# Designing an antibody Fv against a two-component response regulator

The target is a two-component response regulator from Alphaproteobacteria: MPMRAFRTAPRSDALRILIVEDEALVALEIEGMLAMAGHEPVGQADDLPSALAAAESEKPDLALVDIQLAQGTSGLDVAAALKERGVPVLFATGNCPTERGRGLALGCLHKPISDRALAAAIETAGAVLRGTPLPAHIPSALHLY

The starting Fv, numbered sequentially along each chain: VH: QVQLQESGPGLVKPSETLSLTCTVSGFLVSEYHHHWVRQAPGKGLEWLGVILSIGFTLYNTPFTSRLTISVDTSKNQFSLKLSSVTAADTAVYYCARAYNGALDHWGQGTLVTVSS VL: EIVLTQSPDFQSVTPKEKVTITCRASQSVGDRLHWYQQKPDQSPKLLIKHATTLVSGIPSRFSGSGSGTDFTLTINSLEAEDAATYYCQQSKFFPNTFGQGTKLEIK

Predicted complex (target, then binder):
Amino acid sequence: MPMRAFRTAPRSDALRILIVEDEALVALEIEGMLAMAGHEPVGQADDLPSALAAAESEKPDLALVDIQLAQGTSGLDVAAALKERGVPVLFATGNCPTERGRGLALGCLHKPISDRALAAAIETAGAVLRGTPLPAHIPSALHLY
Amino acid sequence: QVQLQESGPGLVKPSETLSLTCTVSGFLVSEYHHHWVRQAPGKGLEWLGVILSIGFTLYNTPFTSRLTISVDTSKNQFSLKLSSVTAADTAVYYCARAYNGALDHWGQGTLVTVSS
Amino acid sequence: EIVLTQSPDFQSVTPKEKVTITCRASQSVGDRLHWYQQKPDQSPKLLIKHATTLVSGIPSRFSGSGSGTDFTLTINSLEAEDAATYYCQQSKFFPNTFGQGTKLEIK
């Protein structure tokens, strides 16, 4: 299904976001939620090689990475590799790490993710990346490291 | 009044670690992003890396294996360590504060010479 | 990595003349483009932020224009004190990058 049909107009502070998620329906849902929030989903990946290839070709501002990826792939390894290539990471996962996530990602967004929580989390990540004041409403599902 | 000041040894031997500290005043180091930029003699500006206000670091690609940027909030300082230096690392090193991407305040710079 | 190409590399100019320096990005950086002035033996100084916004305390003879990939710094009536090297810098992508610099000298 093409996502063009339900994109809102891009925000002036829109981020280009790579989605790293191994469940295809979850990835499509996140893509739609990002577009509805006025951000630009620029690709989907489901493992380390595909995440690196997408990062190289799309040059995203941010990657949303599920730590629990398919067979032999850890989102922690994806985050480390993306960080080395200058792509900041925000985890989006069921079990947010505390110590192991520090230094790999900006923070962690705890699943399940509502439209409001995702939009607010991306707004917060954008402010962190720009070095501007954080928004007044940081969702409870978002943990910043 | 916003100020940044680099400090550290001006001479480092090849293969050793270059270590610099930036002391900031007029603001809390934890409130802004902090960058390191260097300039080899007679050359342009080279971006080394950043530590974000939340402590997350990003490094320029050639430096990812050698560079460490850290912050000490109790001393209102941030630091740079560059390991395994060569003569190519001889430069003036600047610390800088960022707001919304722009480097709005810079230290005076400190020359570090890598020589045997 | 985003390459910023400045033009010219060097310019010898007469006081009171208008000076234009360009910066071209290898891909769009939106308005995340900033201009710095560096005088000999001094640290860089921010002149223009976000392509067009004049920084407080910078003389009004300096202005910036452009967006996306093509940016211009203009000095509308050059003063002797404006002899310096000028750099553009983009902050949209990591790594951040600088242009190679444009050196202005007074005739």
């Amino acid at each position: 299904m093409p996502m063009r049909a339900f994109r809102t107009a891009p925000r002036s502070d829109a981020l280009r976001i790579l989605i790293v998620e191994d469940e295809a329906l979850v990835a499509l849902e996140i893509e739609g939620m990002l577009a509805m929030a006025g951000h630009e989903p620029v690709g989907q990946a489901d493992d380390l090689p595909s995440a690196l290839a997408a990062a190289e070709s799309e040059k995203p501002d941010l990657a949303l990475v599920d730590i629990q990826l398919a067979q032999g792939t850890s989102g922690l390894d994806v985050a480390a590799a993306l960080k080395e290539r200058g792509v900041p990471v925000l985890f989006a996962t069921g079990n947010c790490p505390t110590e192991r996530g520090r230094g790999l990602a900006l923070g962690c967004l705890h699943k399940p993710i509502s439209d409001r929580a995702l939009a607010a989390a991306i707004e917060t990540a954008g402010a962190v990346l720009r070095g501007t004041p954080l928004p007044a409403h940081i969702p409870s599902a978002l943990h910043l490291y | 009044q916003v100020q940044l000041q680099e400090s550290g040894p001006g001479l480092v031997k090849p293969s050793e670690t270059l270590s610099l500290t930036c002391t900031v005043s007029g603001f809390l180091v934890s409130e802004y992003h902090h960058h390191w930029v260097r300039q080899a003699p007679g050359k342009g500006l080279e971006w080394l890396g950043v530590i974000l206000s939340i402590g997350f670091t990003l490094y320029n690609t050639p430096f990812t294996s050698r560079l460490t940027i850290s912050v000490d909030t109790s001393k209102n300082q941030f630091s740079l360590k560059l390991s395994s230096v060569t003569a190519a690392d001889t430069a003036v090193y600047y610390c800088a504060r960022a707001y919304n991407g722009a480097l709005d305040h810079w230290g005076q710079g400190t020359l570090v010479t890598v020589s045997s | 990595e985003i390459v910023l190409t400045q033009s010219p590399d060097f310019q010898s100019v007469t006081p009171k003349e208008k000076v234009t320096i360009t910066c071209r990005a290898s891909q769009s950086v939106g308005d995340r483009l900033h201009w710095y002035q560096q005088k000999p033996d001094q640290s860089p100084k921010l002149l223009i932020k976000h392509a067009t916004t004049l920084v407080s305390g910078i003389p009004s003879r300096f202005s910036g224009s452009g967006s996306g990939t093509d940016f211009t710094l203009t000095i509308n009536s050059l003063e002797a004190e404006d002899a310096a090297t000028y750099y553009c810098q983009q902050s949209k992508f990591f790594p951040n990058t600088f242009g190679q610099g444009t050196k202005l000298e007074i005739k």

All structures and binding effects here are computed predictions, untested by experiment.

## The heavy-chain loops

Heavy Thr57, in CDR-H2, hydrogen-bonds to target Lys83. Does T57S leave predicted binding better or worse than in the starting design?

Far worse, and the variant finds no reliable pose. Serine keeps the hydroxyl, so threonine's methyl group may help orient it or shape the loop.

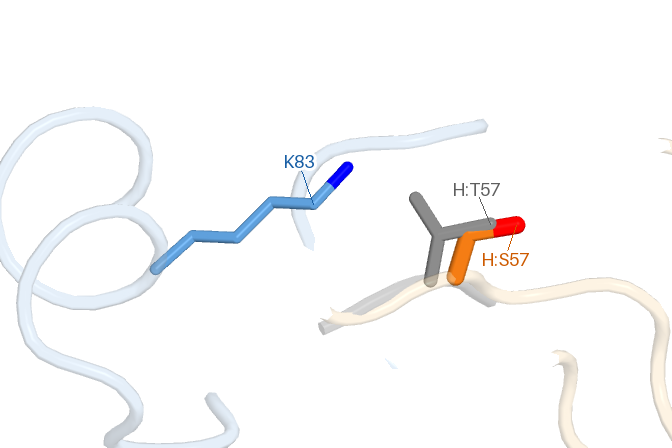
Heavy T57S beside target Lys83, with the old side chain gray, the new one orange and the target blue. These views use one predicted model apiece and draw its polar contacts as dashes; some don't hold up in repeat predictions, and the text doesn't count them.

Heavy Tyr99, in CDR-H3, rests against target Thr132 and Pro133. Is Y99E an improvement or a regression?

A large predicted regression, with no dependable placement. An aromatic ring suits proline's nonpolar face, which a charged glutamate probably covers poorly.

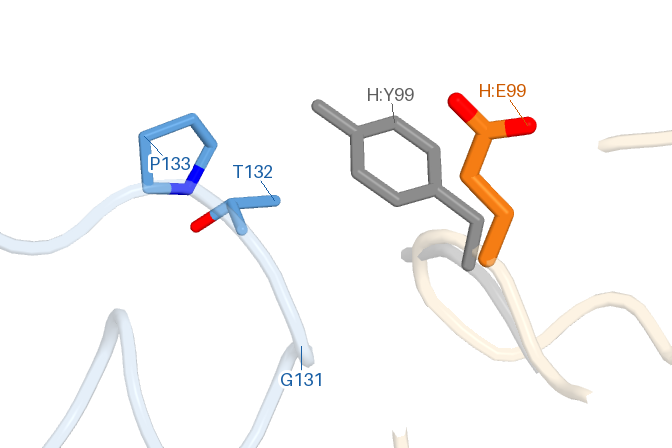
Heavy Y99E with target Gly131, Thr132 and Pro133.

Heavy Leu52, in CDR-H2, grazes target Leu106, Val128 and Leu129. Could L52N boost affinity?

No, predicted binding falls sharply and the pose becomes uncertain. A polar amide may be a poor neighbor for this hydrophobic patch.

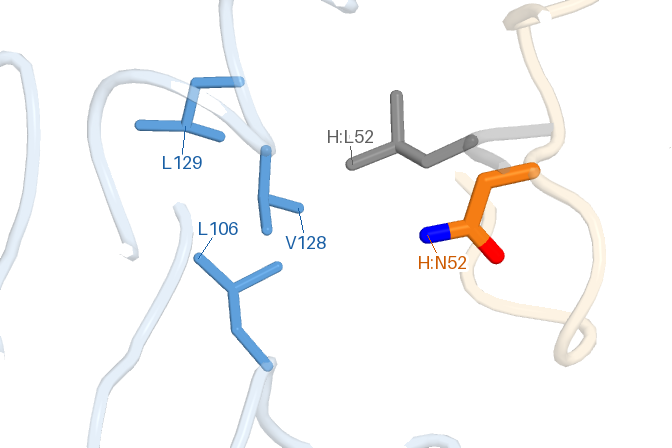
Heavy L52N, laid onto the earlier pose, with target Leu106, Val128 and Leu129.

## The light chain's charged residues

Light Arg32, in CDR-L1, only brushes target Arg130. With R32W, is the Fv expected to hold the target more or less tightly than the starting design does?

Far less tightly in the model, which offers no convincing complex. So slight an original contact does not explain the loss.

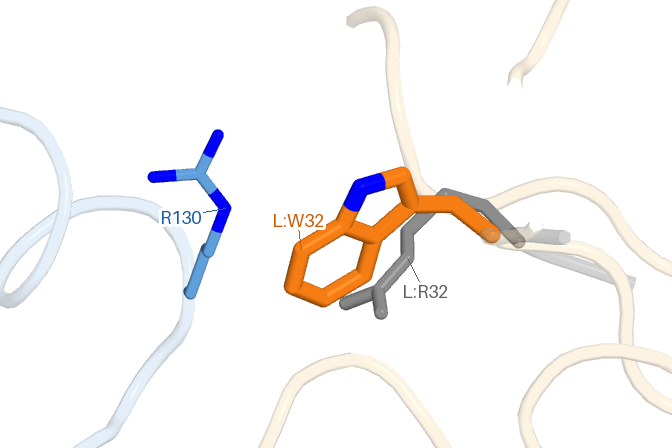
Light R32W beside target Arg130.

Light Lys92, in CDR-L3, forms a salt bridge with target Asp61. Is K92R a step forward or back?

A large predicted step forward, and this variant replaces the start as the running best. The salt bridge remains. Arginine's broad guanidinium group may meet the carboxylate with better geometry, though the contacts alone do not show why it wins.

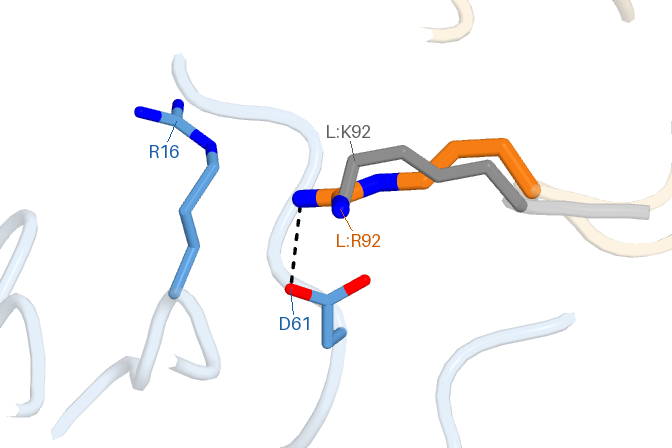
Light K92R with target Arg16 and Asp61.

## Around the target's helix ends

Heavy His33, in CDR-H1, hydrogen-bonds to the backbone of target Val128 and lies against Leu129 and Gly131. Could H33Y strengthen binding?

No, it is predicted to weaken it. The Fv adopts a different pose, with the tyrosine against target Leu25, Val26 and Glu29, hydrogen-bonding to the last. The larger ring probably does not fit the original site.

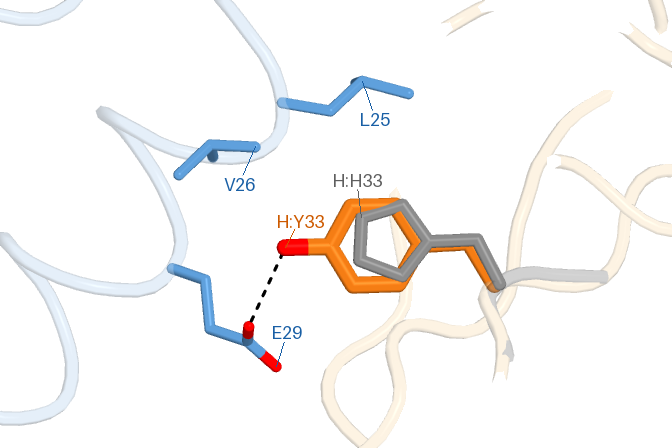
Heavy H33Y with target Leu25, Val26 and Glu29, the old binder laid onto the new pose.

Light Phe94, in CDR-L3, covers target Gly86. Does the F94M variant bind better or worse than the running best?

Far worse, by prediction, with no settled pose. A flat ring may fit over glycine's exposed backbone, or support its own loop, better than flexible methionine.

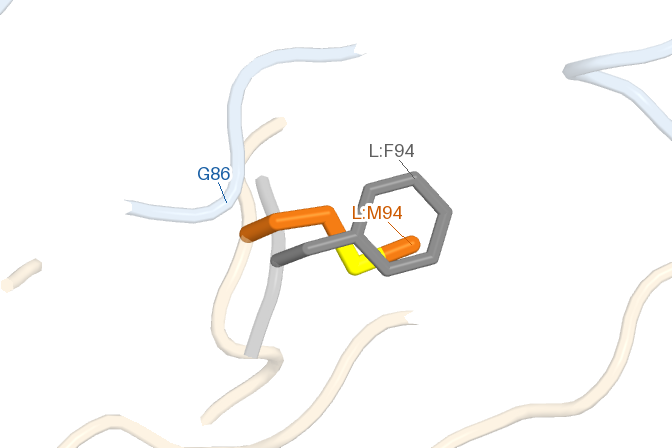
Light F94M beside target Gly86.

Heavy Asn100, in CDR-H3, shares a backbone-to-backbone hydrogen bond with target Arg130 and touches Thr132. Is N100Y an improvement or a regression?

A steep computed regression, leaving the placement in doubt. Tyrosine could make the same backbone bond, so its bulk or its effect on loop shape is the likelier problem.

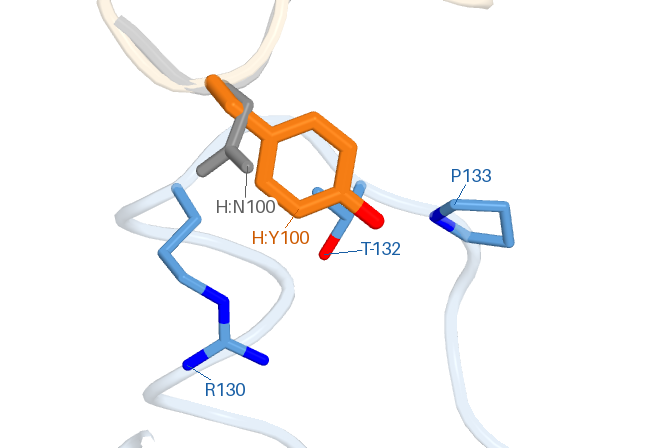
Heavy N100Y, laid onto the earlier pose, with target Arg130, Thr132 and Pro133.

This round returns to heavy His33, still bonded to the backbone of target Val128. Could H33N boost affinity?

Yes, predicted binding rises greatly, and H33N joins light K92R in the running best. Asparagine hydrogen-bonds to the backbones of both target Val128 and Leu129 and stays against Gly131, while heavy Leu52 now settles onto target Val128. The compact amide seems to cap the helix end and allow a closer fit.

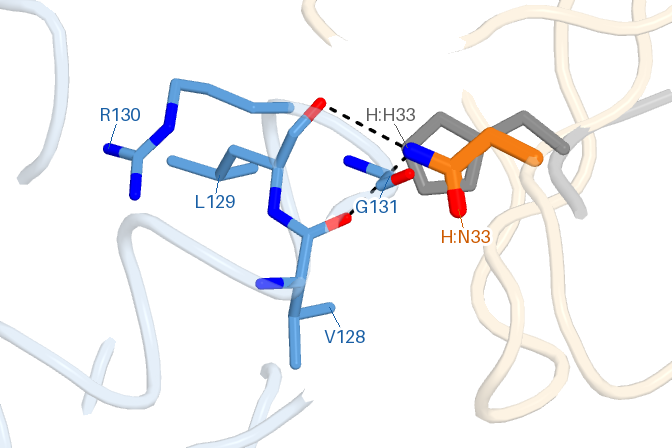
Heavy H33N with target Val128, Leu129, Arg130 and Gly131.

## The hydrophobic side chains of CDR-H2 and CDR-L3

Heavy Phe56, in CDR-H2, spans target Lys83 and the loop from Gly103 to Leu106. Does F56L leave the Fv a better or a worse binder than the running best?

A far worse one in the prediction. Leucine holds no consistent target contact, the pose shifts, and heavy Asn33 loses target Gly131. Hydrophobicity apparently is not enough without the ring's reach.

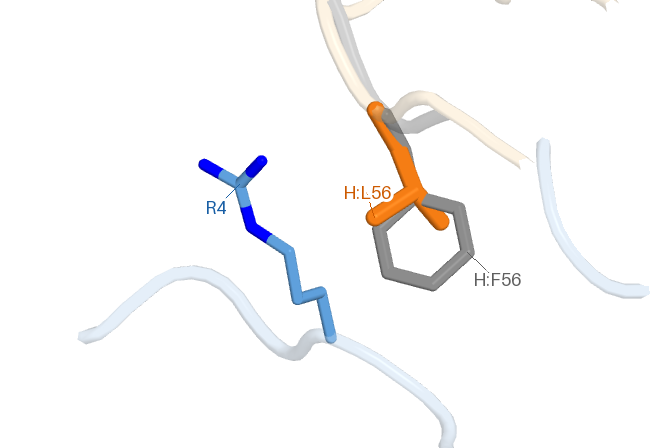
Heavy F56L with target Arg4, the old binder laid onto the new pose.

Light Phe93, in CDR-L3, leans on target Lys59. Is F93S a gain or a loss?

Neither: predicted binding is about level, and the running best keeps phenylalanine. Serine just grazes target Asp61, and light Phe94 loses its contact with target Gly86. Both lost contacts therefore seem dispensable here.

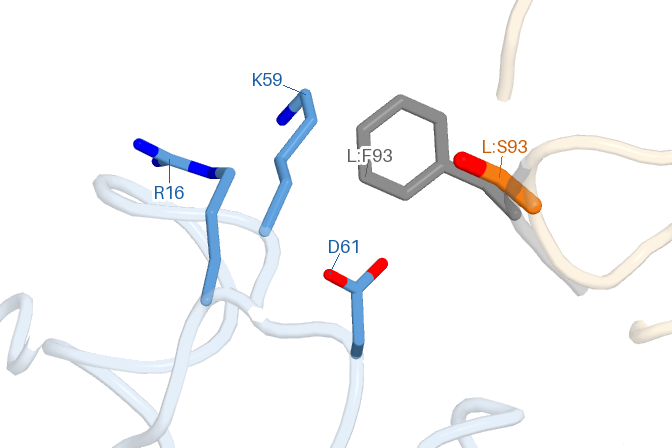
Light F93S with target Arg16, Lys59 and Asp61.

Heavy Ile54, in CDR-H2, nestles against target Leu106 and Val128. Could I54Y tighten binding?

No, modeled binding drops steeply. Tyrosine keeps target Val128 but trades Leu106 for Leu134, suggesting that the long ring overshoots a patch that isoleucine fits.

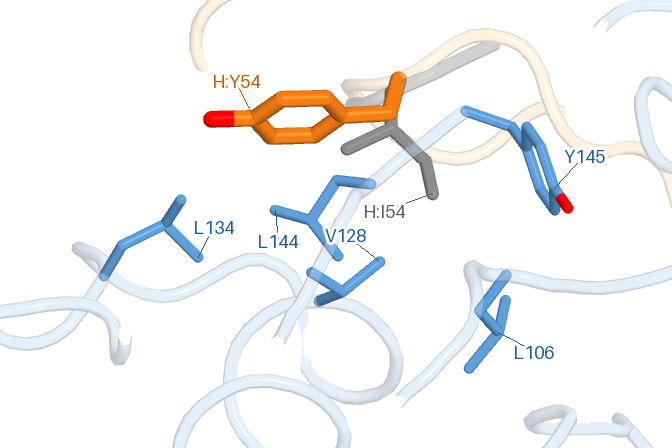
Heavy I54Y with target Leu106, Val128, Leu134, Leu144 and Tyr145.

## The heavy chain around target Val128 and Leu106

Heavy Asn33 bonds to the backbones of target Val128 and Leu129 and touches Gly131. Is the N33R variant better or worse than the running best?

Far worse, as computed, with no trustworthy pose. Arginine can donate hydrogen bonds but, like tyrosine, is probably too large for this spot.

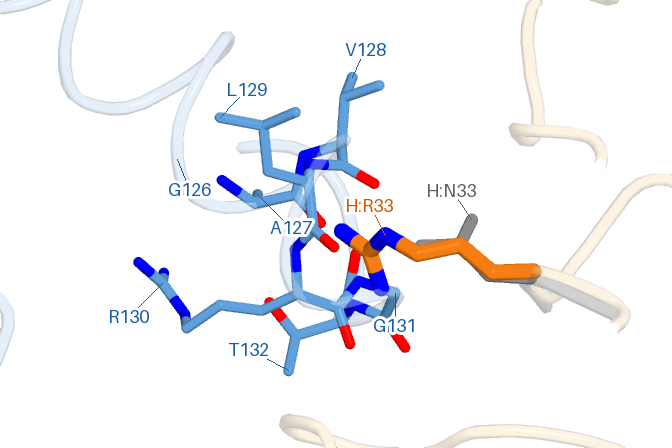
Heavy N33R, laid onto the earlier pose, with target Gly126 through Thr132.

Heavy Ala98, in CDR-H3, scarcely reaches target Gly131. Is A98L an improvement or a regression?

A predicted regression. Leucine only skims target Leu129, Arg130 and Gly131, while heavy Asn33 loses target Gly131 and heavy Tyr99 loses target Thr132 and Pro133. The added bulk appears to pry its neighbors away.

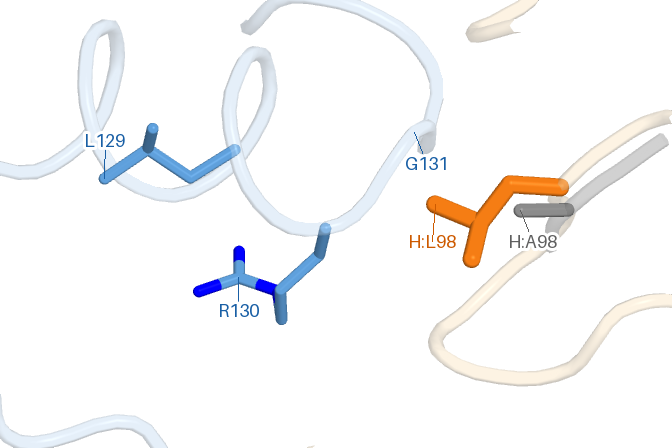
Heavy A98L with target Leu129, Arg130 and Gly131.

Heavy Leu52 now sits against target Val128. Could L52A boost affinity?

No, a large decline is predicted. Alanine hardly reaches that valine. Heavy Asn33 loses its bond to target Leu129, heavy Ile54 leaves target Leu106, and heavy Phe56 leaves target Lys83, although heavy Thr57 gains hydrogen bonds to that lysine. Together with L52N, this suggests that leucine's nonpolar bulk supports the surrounding contacts.

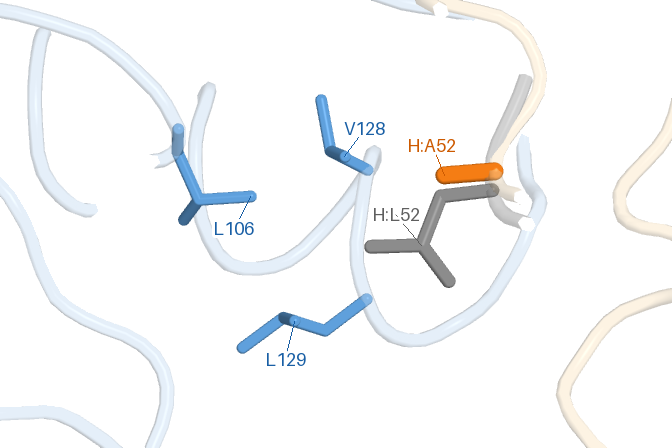
Heavy L52A with target Leu106, Val128 and Leu129.

Heavy Gly101, in CDR-H3, makes a backbone-to-backbone hydrogen bond with target Arg130. With G101Y, does the Fv bind the target better or worse than the running best?

Better in the model, and the substitution enters the running best. Tyrosine lies against target Leu129 and Arg130, and heavy Thr57 regains its bond to target Lys83. The glycine's backbone bond is lost, as is heavy Asn100's contact with target Thr132, but the newly buried surface plausibly outweighs both.

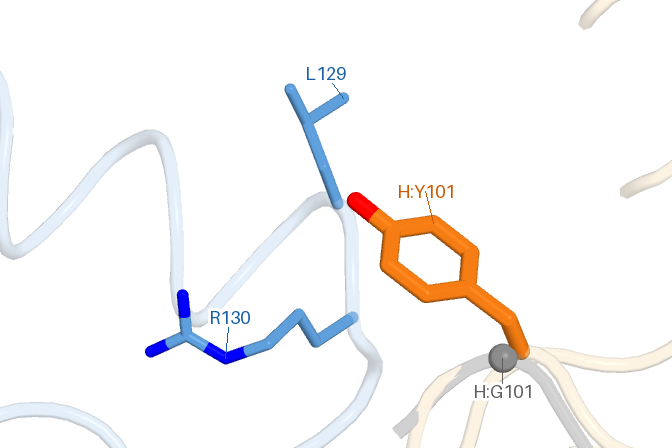
Heavy G101Y with target Leu129 and Arg130.

Heavy Phe56 now touches target Pro88 as well as Lys83 and Gly103 through Leu106. Is F56V an advance or a setback?

A large predicted setback. Valine retains only target Leu106, and the pose shifts. As with leucine, a smaller aliphatic group seems unable to span this surface.

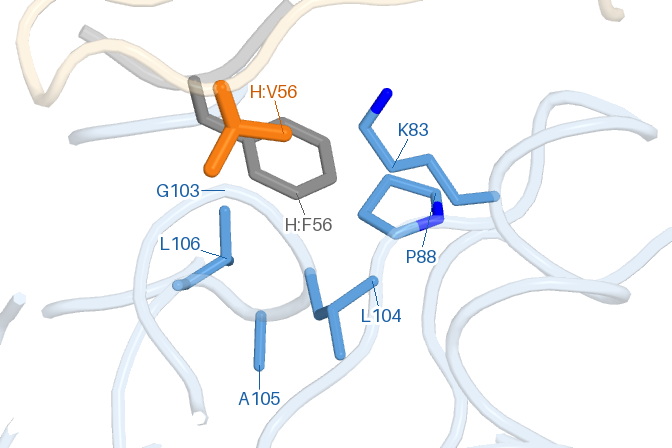
Heavy F56V with target Lys83, Pro88 and Gly103 through Leu106.

## The whole interface

The overall best design, light K92R + heavy H33N + heavy G101Y, has a confidently modeled interface and is predicted to bind far better than the start.

Its sequence: VH: QVQLQESGPGLVKPSETLSLTCTVSGFLVSEYNHHWVRQAPGKGLEWLGVILSIGFTLYNTPFTSRLTISVDTSKNQFSLKLSSVTAADTAVYYCARAYNYALDHWGQGTLVTVSS VL: EIVLTQSPDFQSVTPKEKVTITCRASQSVGDRLHWYQQKPDQSPKLLIKHATTLVSGIPSRFSGSGSGTDFTLTINSLEAEDAATYYCQQSRFFPNTFGQGTKLEIK

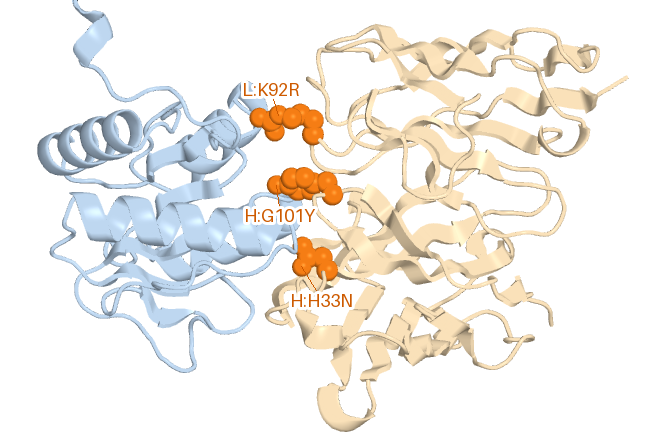
The final complex, with the target pale blue, the binder pale orange and the side chains that differ from the start as orange spheres.

The predictions favor a close fit around the target's helix end and loop from Val128 to Pro133. That means a small amide at heavy 33 to bond with the backbone, tyrosines at heavy 99 and 101 to cover nearby surface, and compact alanine and asparagine at heavy 98 and 100.

In CDR-H2, they favor aliphatic Leu52 and Ile54 at the hydrophobic patch, aromatic Phe56 across the target's Gly103 to Leu106 loop, and Thr57 beside target Lys83. On the light chain, they prefer Arg92 facing target Asp61, even with target Arg16 nearby, along with the original Arg32 and Phe94. Light 93 tolerates serine.

The models argue against shrinking heavy 52 or 56, putting glutamate at heavy 99, or adding bulk at heavy 33, 54, 98 or 100. Of the positions where a new aromatic ring is tried, only heavy 101 is predicted to benefit.